# Shaping a nanobody against a RidA family protein

An aspartate on a loop of the target, a RidA family protein, meets both arginines and aromatic rings from the starting nanobody. The site also offers other aspartates, a lysine, and a nonpolar patch of proline and leucine.

Target sequence: MNRFQQPEGLPPANGYSHVVSFSGTLVAVSGQIPMDANGQVVGADDPAEQIRQVFRNLGVALSAAGSDFTRIVKLTIYLTDMDDLSVFRKVRDEYLDPAAPPASSLIQVKGLVNPLFRVEIDALAVI

Starting nanobody: QVQLVESGGGLVQAGGSLRLSCAASGAGSSVRRYTWFRQAPGKEREFVAAVRRDDGSTTYLPSVKGRFTISRDNAKNTVYLQMSSLKPEDTAVYYCGGFVLLPNPGGDQKRYWGQGTQVTVSS

All structures here are computed, and each change in binding is a model's estimate rather than a measurement. Numbering runs sequentially along each chain, not by an antibody scheme.

Each trial alters the parent sequence, the best design so far, which carries on unchanged unless a new one is named. Replaced residues always belong to the nanobody, and the partners they touch, such as that aspartate, Asp45, belong to the target.

## Trial 1

What happens with tyrosine in place of Arg32 and lysine in place of Arg52, whose arginines form salt bridges with Asp83 and Asp81, respectively?

Result: Predicted affinity falls sharply, and no reliable complex emerges. Lysine keeps its charge while tyrosine does not, so position 32 is the likelier cause.

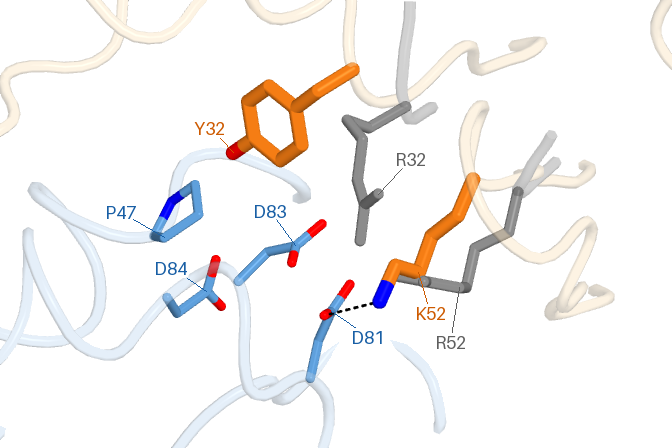
Replacements at 32 and 52 near Asp81 and Asp83, with old side chains gray, new ones orange and target residues blue. Only one of the repeated predictions is pictured each time, with dashes for its possible hydrogen bonds; the description keeps to bonds found in a majority of the models.

## Trial 2

Ala50 grazes Asp45, Leu101 rests against Asp83, and Arg111 bonds to Asp45's side chain and backbone. How do threonine, asparagine and tyrosine fare in their respective places?

Result: The set is computed to be very unfavorable, leaving the nanobody's placement uncertain. Losing Arg111's hold may contribute.

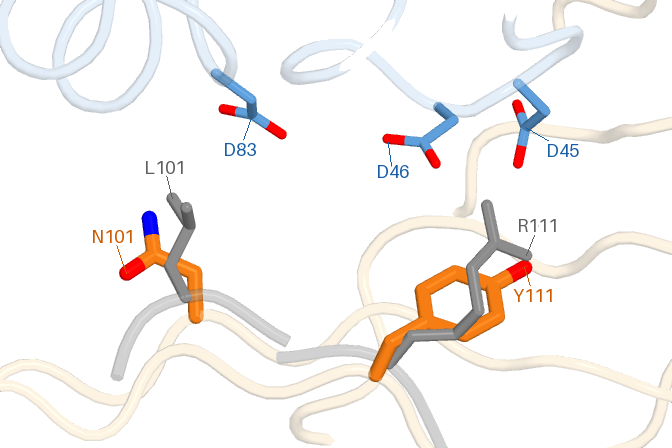
Tyr111 and Asn101, overlaid on the parent's pose, near target Asp45 and Asp83.

## Trial 3

Arg32 pairs with Asp83, and Gly107's backbone hydrogen-bonds to Ser86. What follows from asparagine in place of Arg32 and leucine in place of Gly107?

Result: A large predicted loss follows, without a trustworthy structure. Either the missing charge or a bulkier, less flexible CDR3 loop could be responsible.

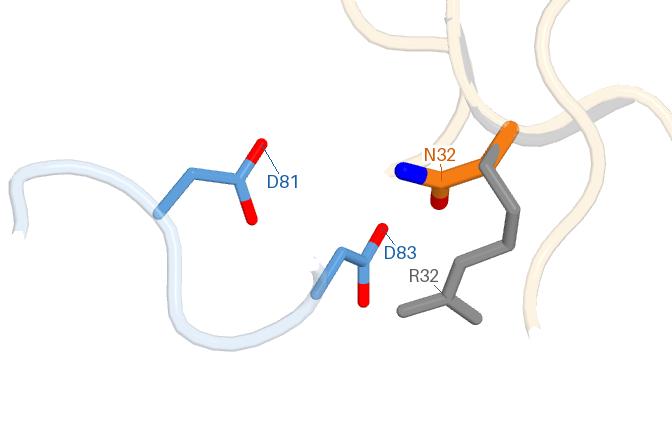
Asparagine in place of Arg32, overlaid on the parent's pose, near target Asp81 and Asp83.

## Trial 4

In CDR2, Arg52 pairs with Asp81, while Thr59 lies against Pro115 and Leu116. What about lysine in place of Arg52 and valine in place of Thr59?

Result: Predicted affinity rises, and this becomes the parent sequence. Lys52 only brushes Asp81, while Val59 keeps threonine's partners. Trading a hydroxyl for a methyl probably suits that nonpolar patch, though neither replacement is tested alone.

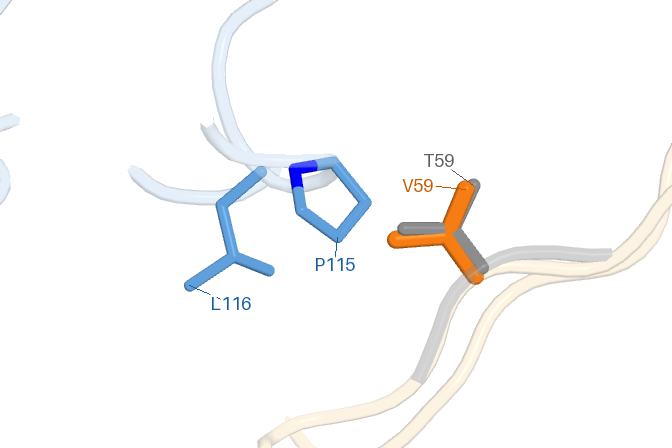
Valine in place of Thr59, beside target Pro115 and Leu116.

## Trial 5

Leu101 rests against the negatively charged Asp83. What does arginine in place of Leu101 do?

Result: It is expected to reduce affinity greatly, and no dependable complex forms in the model. Opposite charges ought to attract, so the contacts do not explain this.

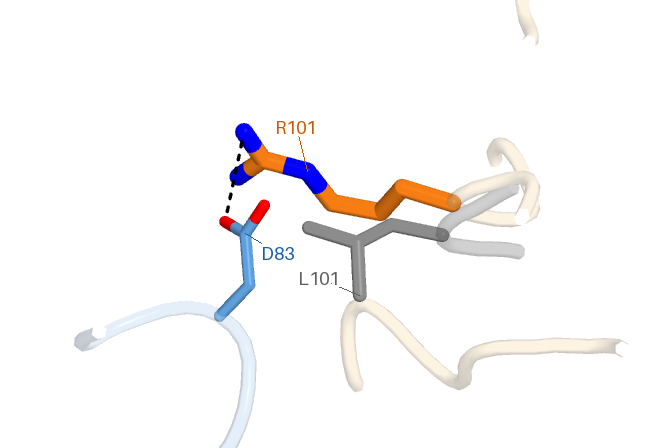
Arginine in place of Leu101, beside target Asp83.

## Trial 6

Val59 covers Pro115 and Leu116, Leu101 meets Asp83, and Asp108 pairs with Lys90. What if tryptophan stands in place of both Val59 and Asp108, and tyrosine in place of Leu101?

Result: The predicted loss is large and the binding geometry unresolved. The rings may crowd the interface, and tryptophan cannot form the salt bridge to Lys90.

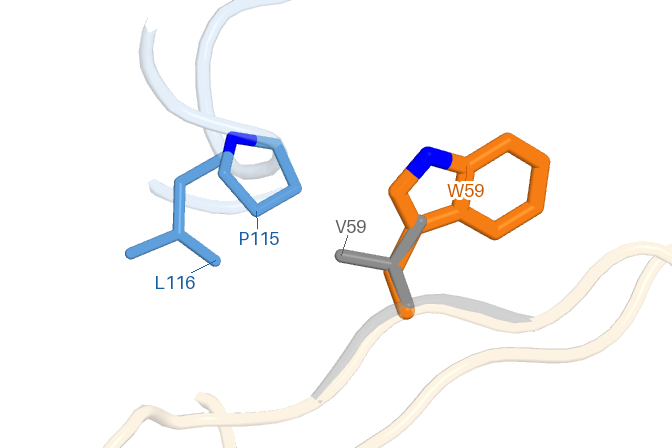
Tryptophan in place of Val59, overlaid on the parent's pose, near target Pro115 and Leu116.

## Trial 7

Leu101 touches Asp83, Gln109 hydrogen-bonds to Asp84 and Asp83's backbone, and Arg111 holds Asp45. How do alanine, aspartate and tyrosine perform in their respective places?

Result: Predicted affinity falls steeply, with no clear placement. Adding negative charge while removing positive charge plausibly repels this acidic surface.

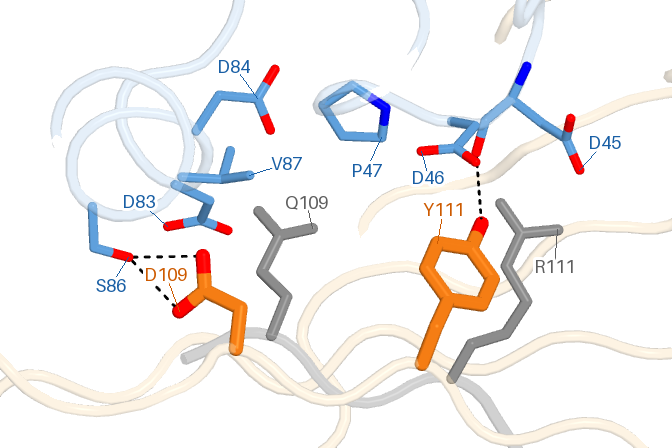
Replacements Asp109 and Tyr111 near target Asp45, Asp83 and Asp84.

## Trial 8

Lys52 brushes Asp81, Val59 covers the nonpolar patch, and Asp108 pairs with Lys90. What comes of arginine, glycine and glutamate in their respective places?

Result: Together they are computed to be strongly unfavorable, giving no credible complex. Arg52 fits the starting design and glutamate preserves charge, so suspicion falls on glycine's lost packing.

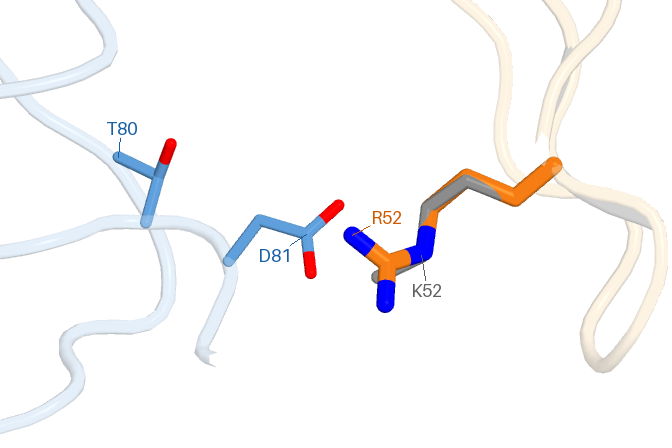
Arginine in place of Lys52, overlaid on the parent's pose, near target Thr80 and Asp81.

## Trial 9

Leu101 touches Asp83, Gly106's backbone bonds to Ser86, and Gln109 bonds to Asp83 and Asp84. What do arginine, aspartate and methionine bring in their respective places?

Result: The combination is expected to enhance affinity and becomes the parent sequence. Arg101 forms a salt bridge with Asp83, Met109 lies against that aspartate, and Asp106 skims Ser86. The nanobody's Lys52 now pairs with Asp81, and its Asp108 takes over from Gly107 in bonding to Ser86. Since Arg101 alone gives a predicted loss, it apparently depends on its CDR3 neighbors.

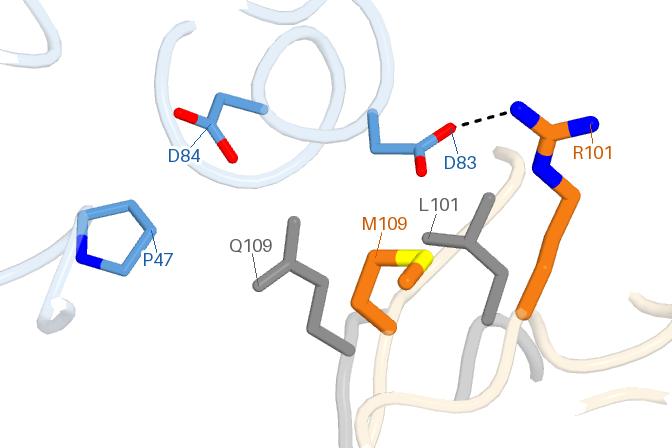
Replacements Met109 and Arg101 near target Asp83 and Asp84.

## Trial 10

Thr35 only just reaches Asp45. Does histidine in place of Thr35 change anything?

Result: Predicted affinity holds about level, so the parent sequence stays. His35 presses against Asp45, but the nanobody's Arg111 loses its salt bridge there, and the effects may cancel.

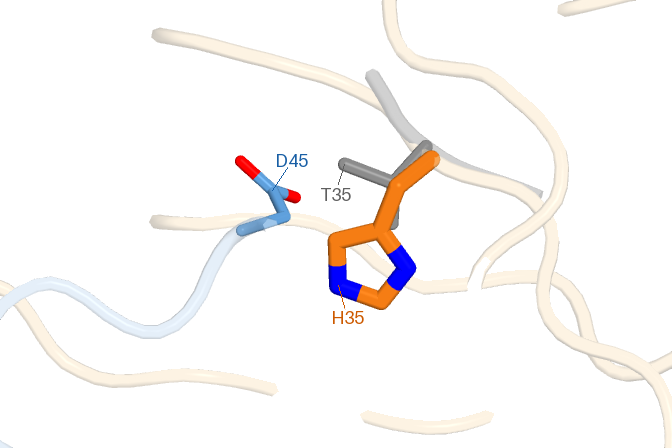
Histidine in place of Thr35, beside target Asp45.

## Trial 11

Phe99 grazes Asp45 and Pro47, Asp106 skims Ser86, and Arg111 holds Asp45. What happens with arginine, glycine and leucine in their respective places?

Result: Predicted affinity falls. Arg99 takes over the bonds to Asp45, Leu111 makes no lasting contact, and Gly106 bonds to Ser86. The nanobody's Thr35 gains a bond to Asp45, but its Arg33 loses Asp81, and Arg99 sits near the target's Arg118. That lost pairing and like-charge repulsion may outweigh the new bonds.

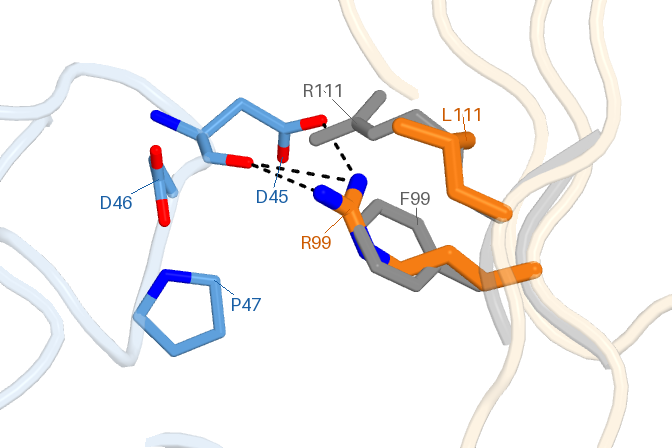
Replacements Arg99 and Leu111 near target Asp45 and Pro47.

## Trial 12

Ala50 lightly touches Asp45, which Arg111 holds. How about arginine in place of Ala50 and valine in place of Arg111?

Result: The pair is computed to be unfavorable. Val111 lets go, Arg50 approaches the target's Arg118, and the nanobody's Arg33 loses Asp81, although its Thr35 bonds to Asp45. The positive charge seems poorly placed.

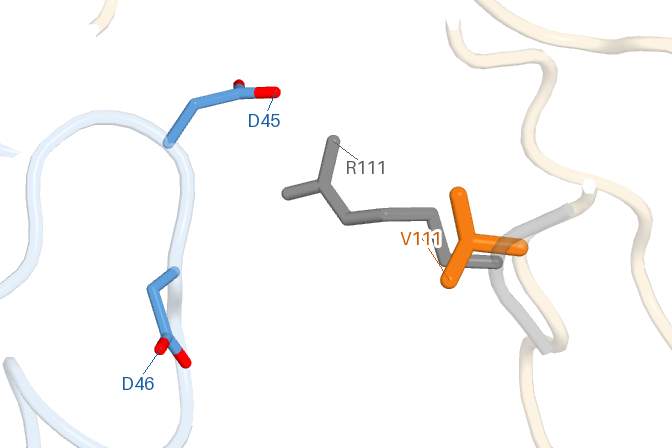
Valine in place of Arg111, near target Asp45 and Asp46.

## Trial 13

Lys52 lies along Asp81 and forms a salt bridge with it. What does proline in place of Lys52 do?

Result: It brings a predicted loss. Pro52 has no stable partner, suggesting that the salt bridge matters, though proline could also distort CDR2.

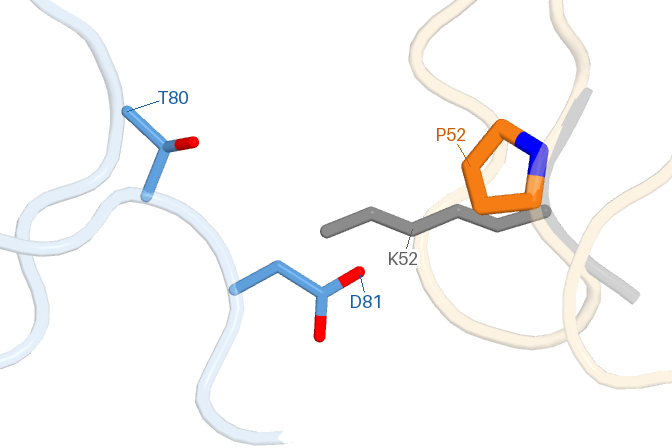
Proline in place of Lys52, near target Thr80 and Asp81.

## Trial 14

Arg32 pairs with Asp83, Val59 covers the nonpolar patch, and Met109 leans on Asp83. How do asparagine, glycine and proline fare in their respective places?

Result: They are expected to reduce affinity severely, and the model settles on no arrangement. Several parts of the interface probably weaken at once.

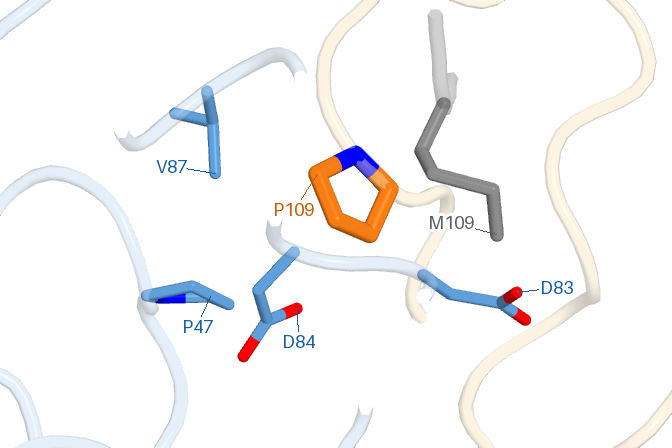
Proline in place of Met109, near target Asp83 and Asp84.

## Trial 15

Phe99 makes only glancing contact with Asp45 and Pro47. What follows from methionine in place of Phe99?

Result: A predicted gain makes this the parent sequence. Met99 has no persistent target contact, but the nanobody's Thr35 now touches and hydrogen-bonds to Asp45, while its Phe37 loses contact there. The slimmer, flexible side chain may help indirectly by letting its neighbors settle.

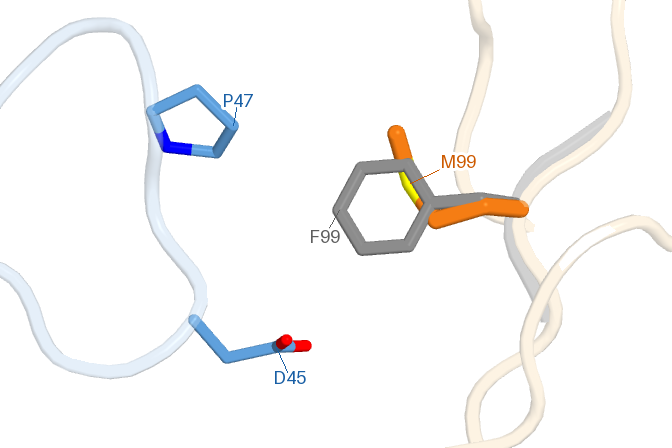
Methionine in place of Phe99, near target Asp45 and Pro47.

## Trial 16

Val59 covers the nonpolar patch, Pro103 has no regular partner, and Met109 leans on Asp83. What comes of threonine, glutamate and leucine in their respective places?

Result: Predicted affinity falls. Leu109 still meets Asp83 and Glu103 stays free, but Thr59 scarcely reaches the patch, and the nanobody's Thr35 loses Asp45. Looser packing at either spot may be responsible.

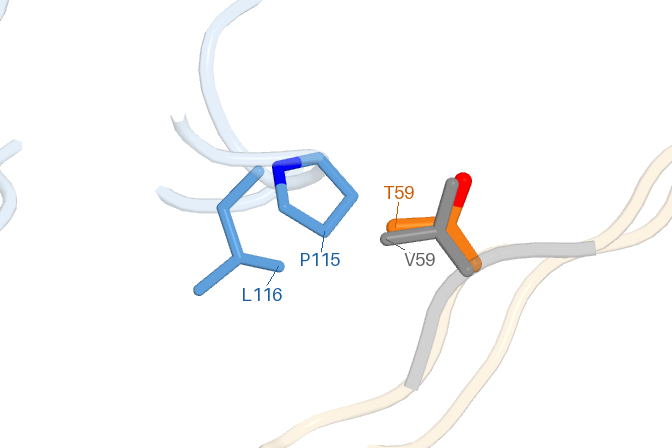
Threonine in place of Val59, beside target Pro115 and Leu116.

## Trial 17

Lys52, Arg101 and Asp108 form salt bridges with Asp81, Asp83 and Lys90, respectively. What if tyrosine stands in place of each?

Result: The change is computed to be highly unfavorable, with no convincing complex. Neutral rings presumably cannot substitute for these charge pairs.

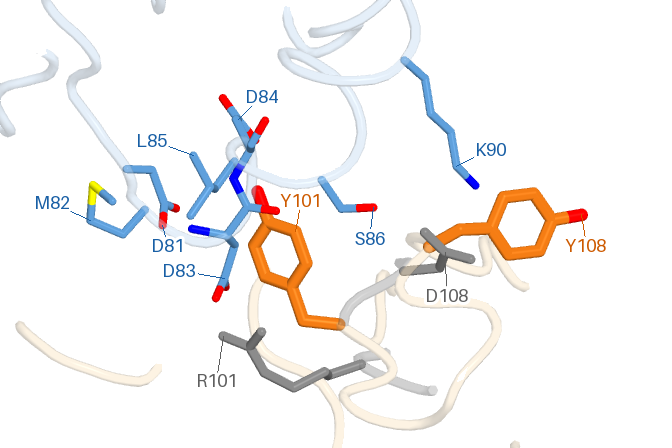
Tyr108 and Tyr101, overlaid on the parent's pose, near target Asp83, Ser86 and Lys90.

## Trial 18

Arg33 bridges Asp45 and Asp81 close to the target's Arg118, Gly107 brushes Ser86, and Arg111 holds Asp45. How do lysine, tryptophan and glycine perform in their respective places?

Result: A large predicted loss leaves the binding geometry uncertain. A weaker hold on Asp45 is one plausible cause, and tryptophan's bulk is another.

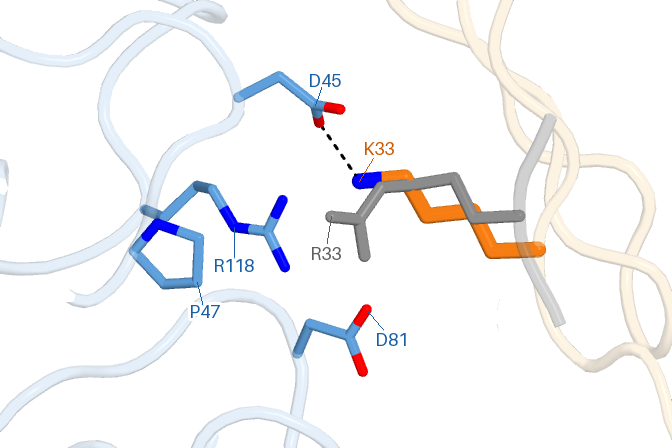
Lysine in place of Arg33, near target Asp45, Asp81 and Arg118.

## What this target wants

The best design comes from trial 15, with predicted affinity far above the start. It carries Lys52, Val59, Met99, Arg101, Asp106 and Met109.

Final nanobody: QVQLVESGGGLVQAGGSLRLSCAASGAGSSVRRYTWFRQAPGKEREFVAAVKRDDGSTVYLPSVKGRFTISRDNAKNTVYLQMSSLKPEDTAVYYCGGMVRLPNPDGDMKRYWGQGTQVTVSS

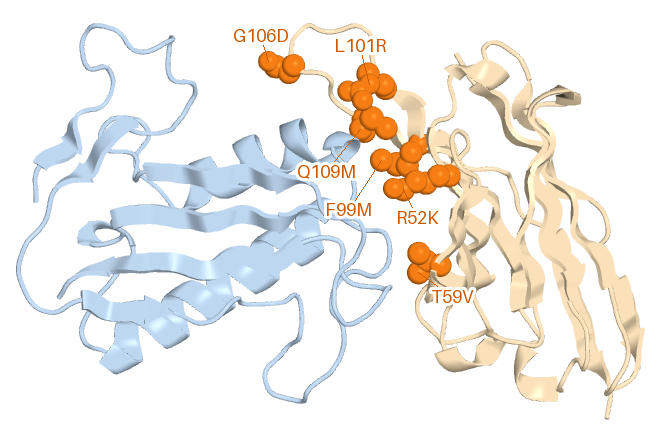
The final complex, with the target pale blue, the nanobody pale orange and changed side chains as orange spheres.

The predictions favor long, positive side chains facing the target's aspartates: Arg33 and Arg111 at Asp45, Arg33 and Lys52 at Asp81, and Arg32 and Arg101 at Asp83. Arg101 is favored only in the company of Asp106 and Met109. The nanobody's Asp108 supplies the opposite charge for the target's Lys90.

Nonpolar packing completes the modelled interface, with the nanobody's Val59 on Pro115 and Leu116, and its Phe47 on Ala44, Asp45 and Leu116. Methionine is preferred to phenylalanine at 99, alongside a hydrogen bond from Thr35 to Asp45.

The predictions discourage trading charged contacts for neutral residues, adding positive charge near the target's Arg118, and putting glycine or tryptophan at nanobody position 59. Most of these warnings come from combined replacements, so each position's share remains an inference.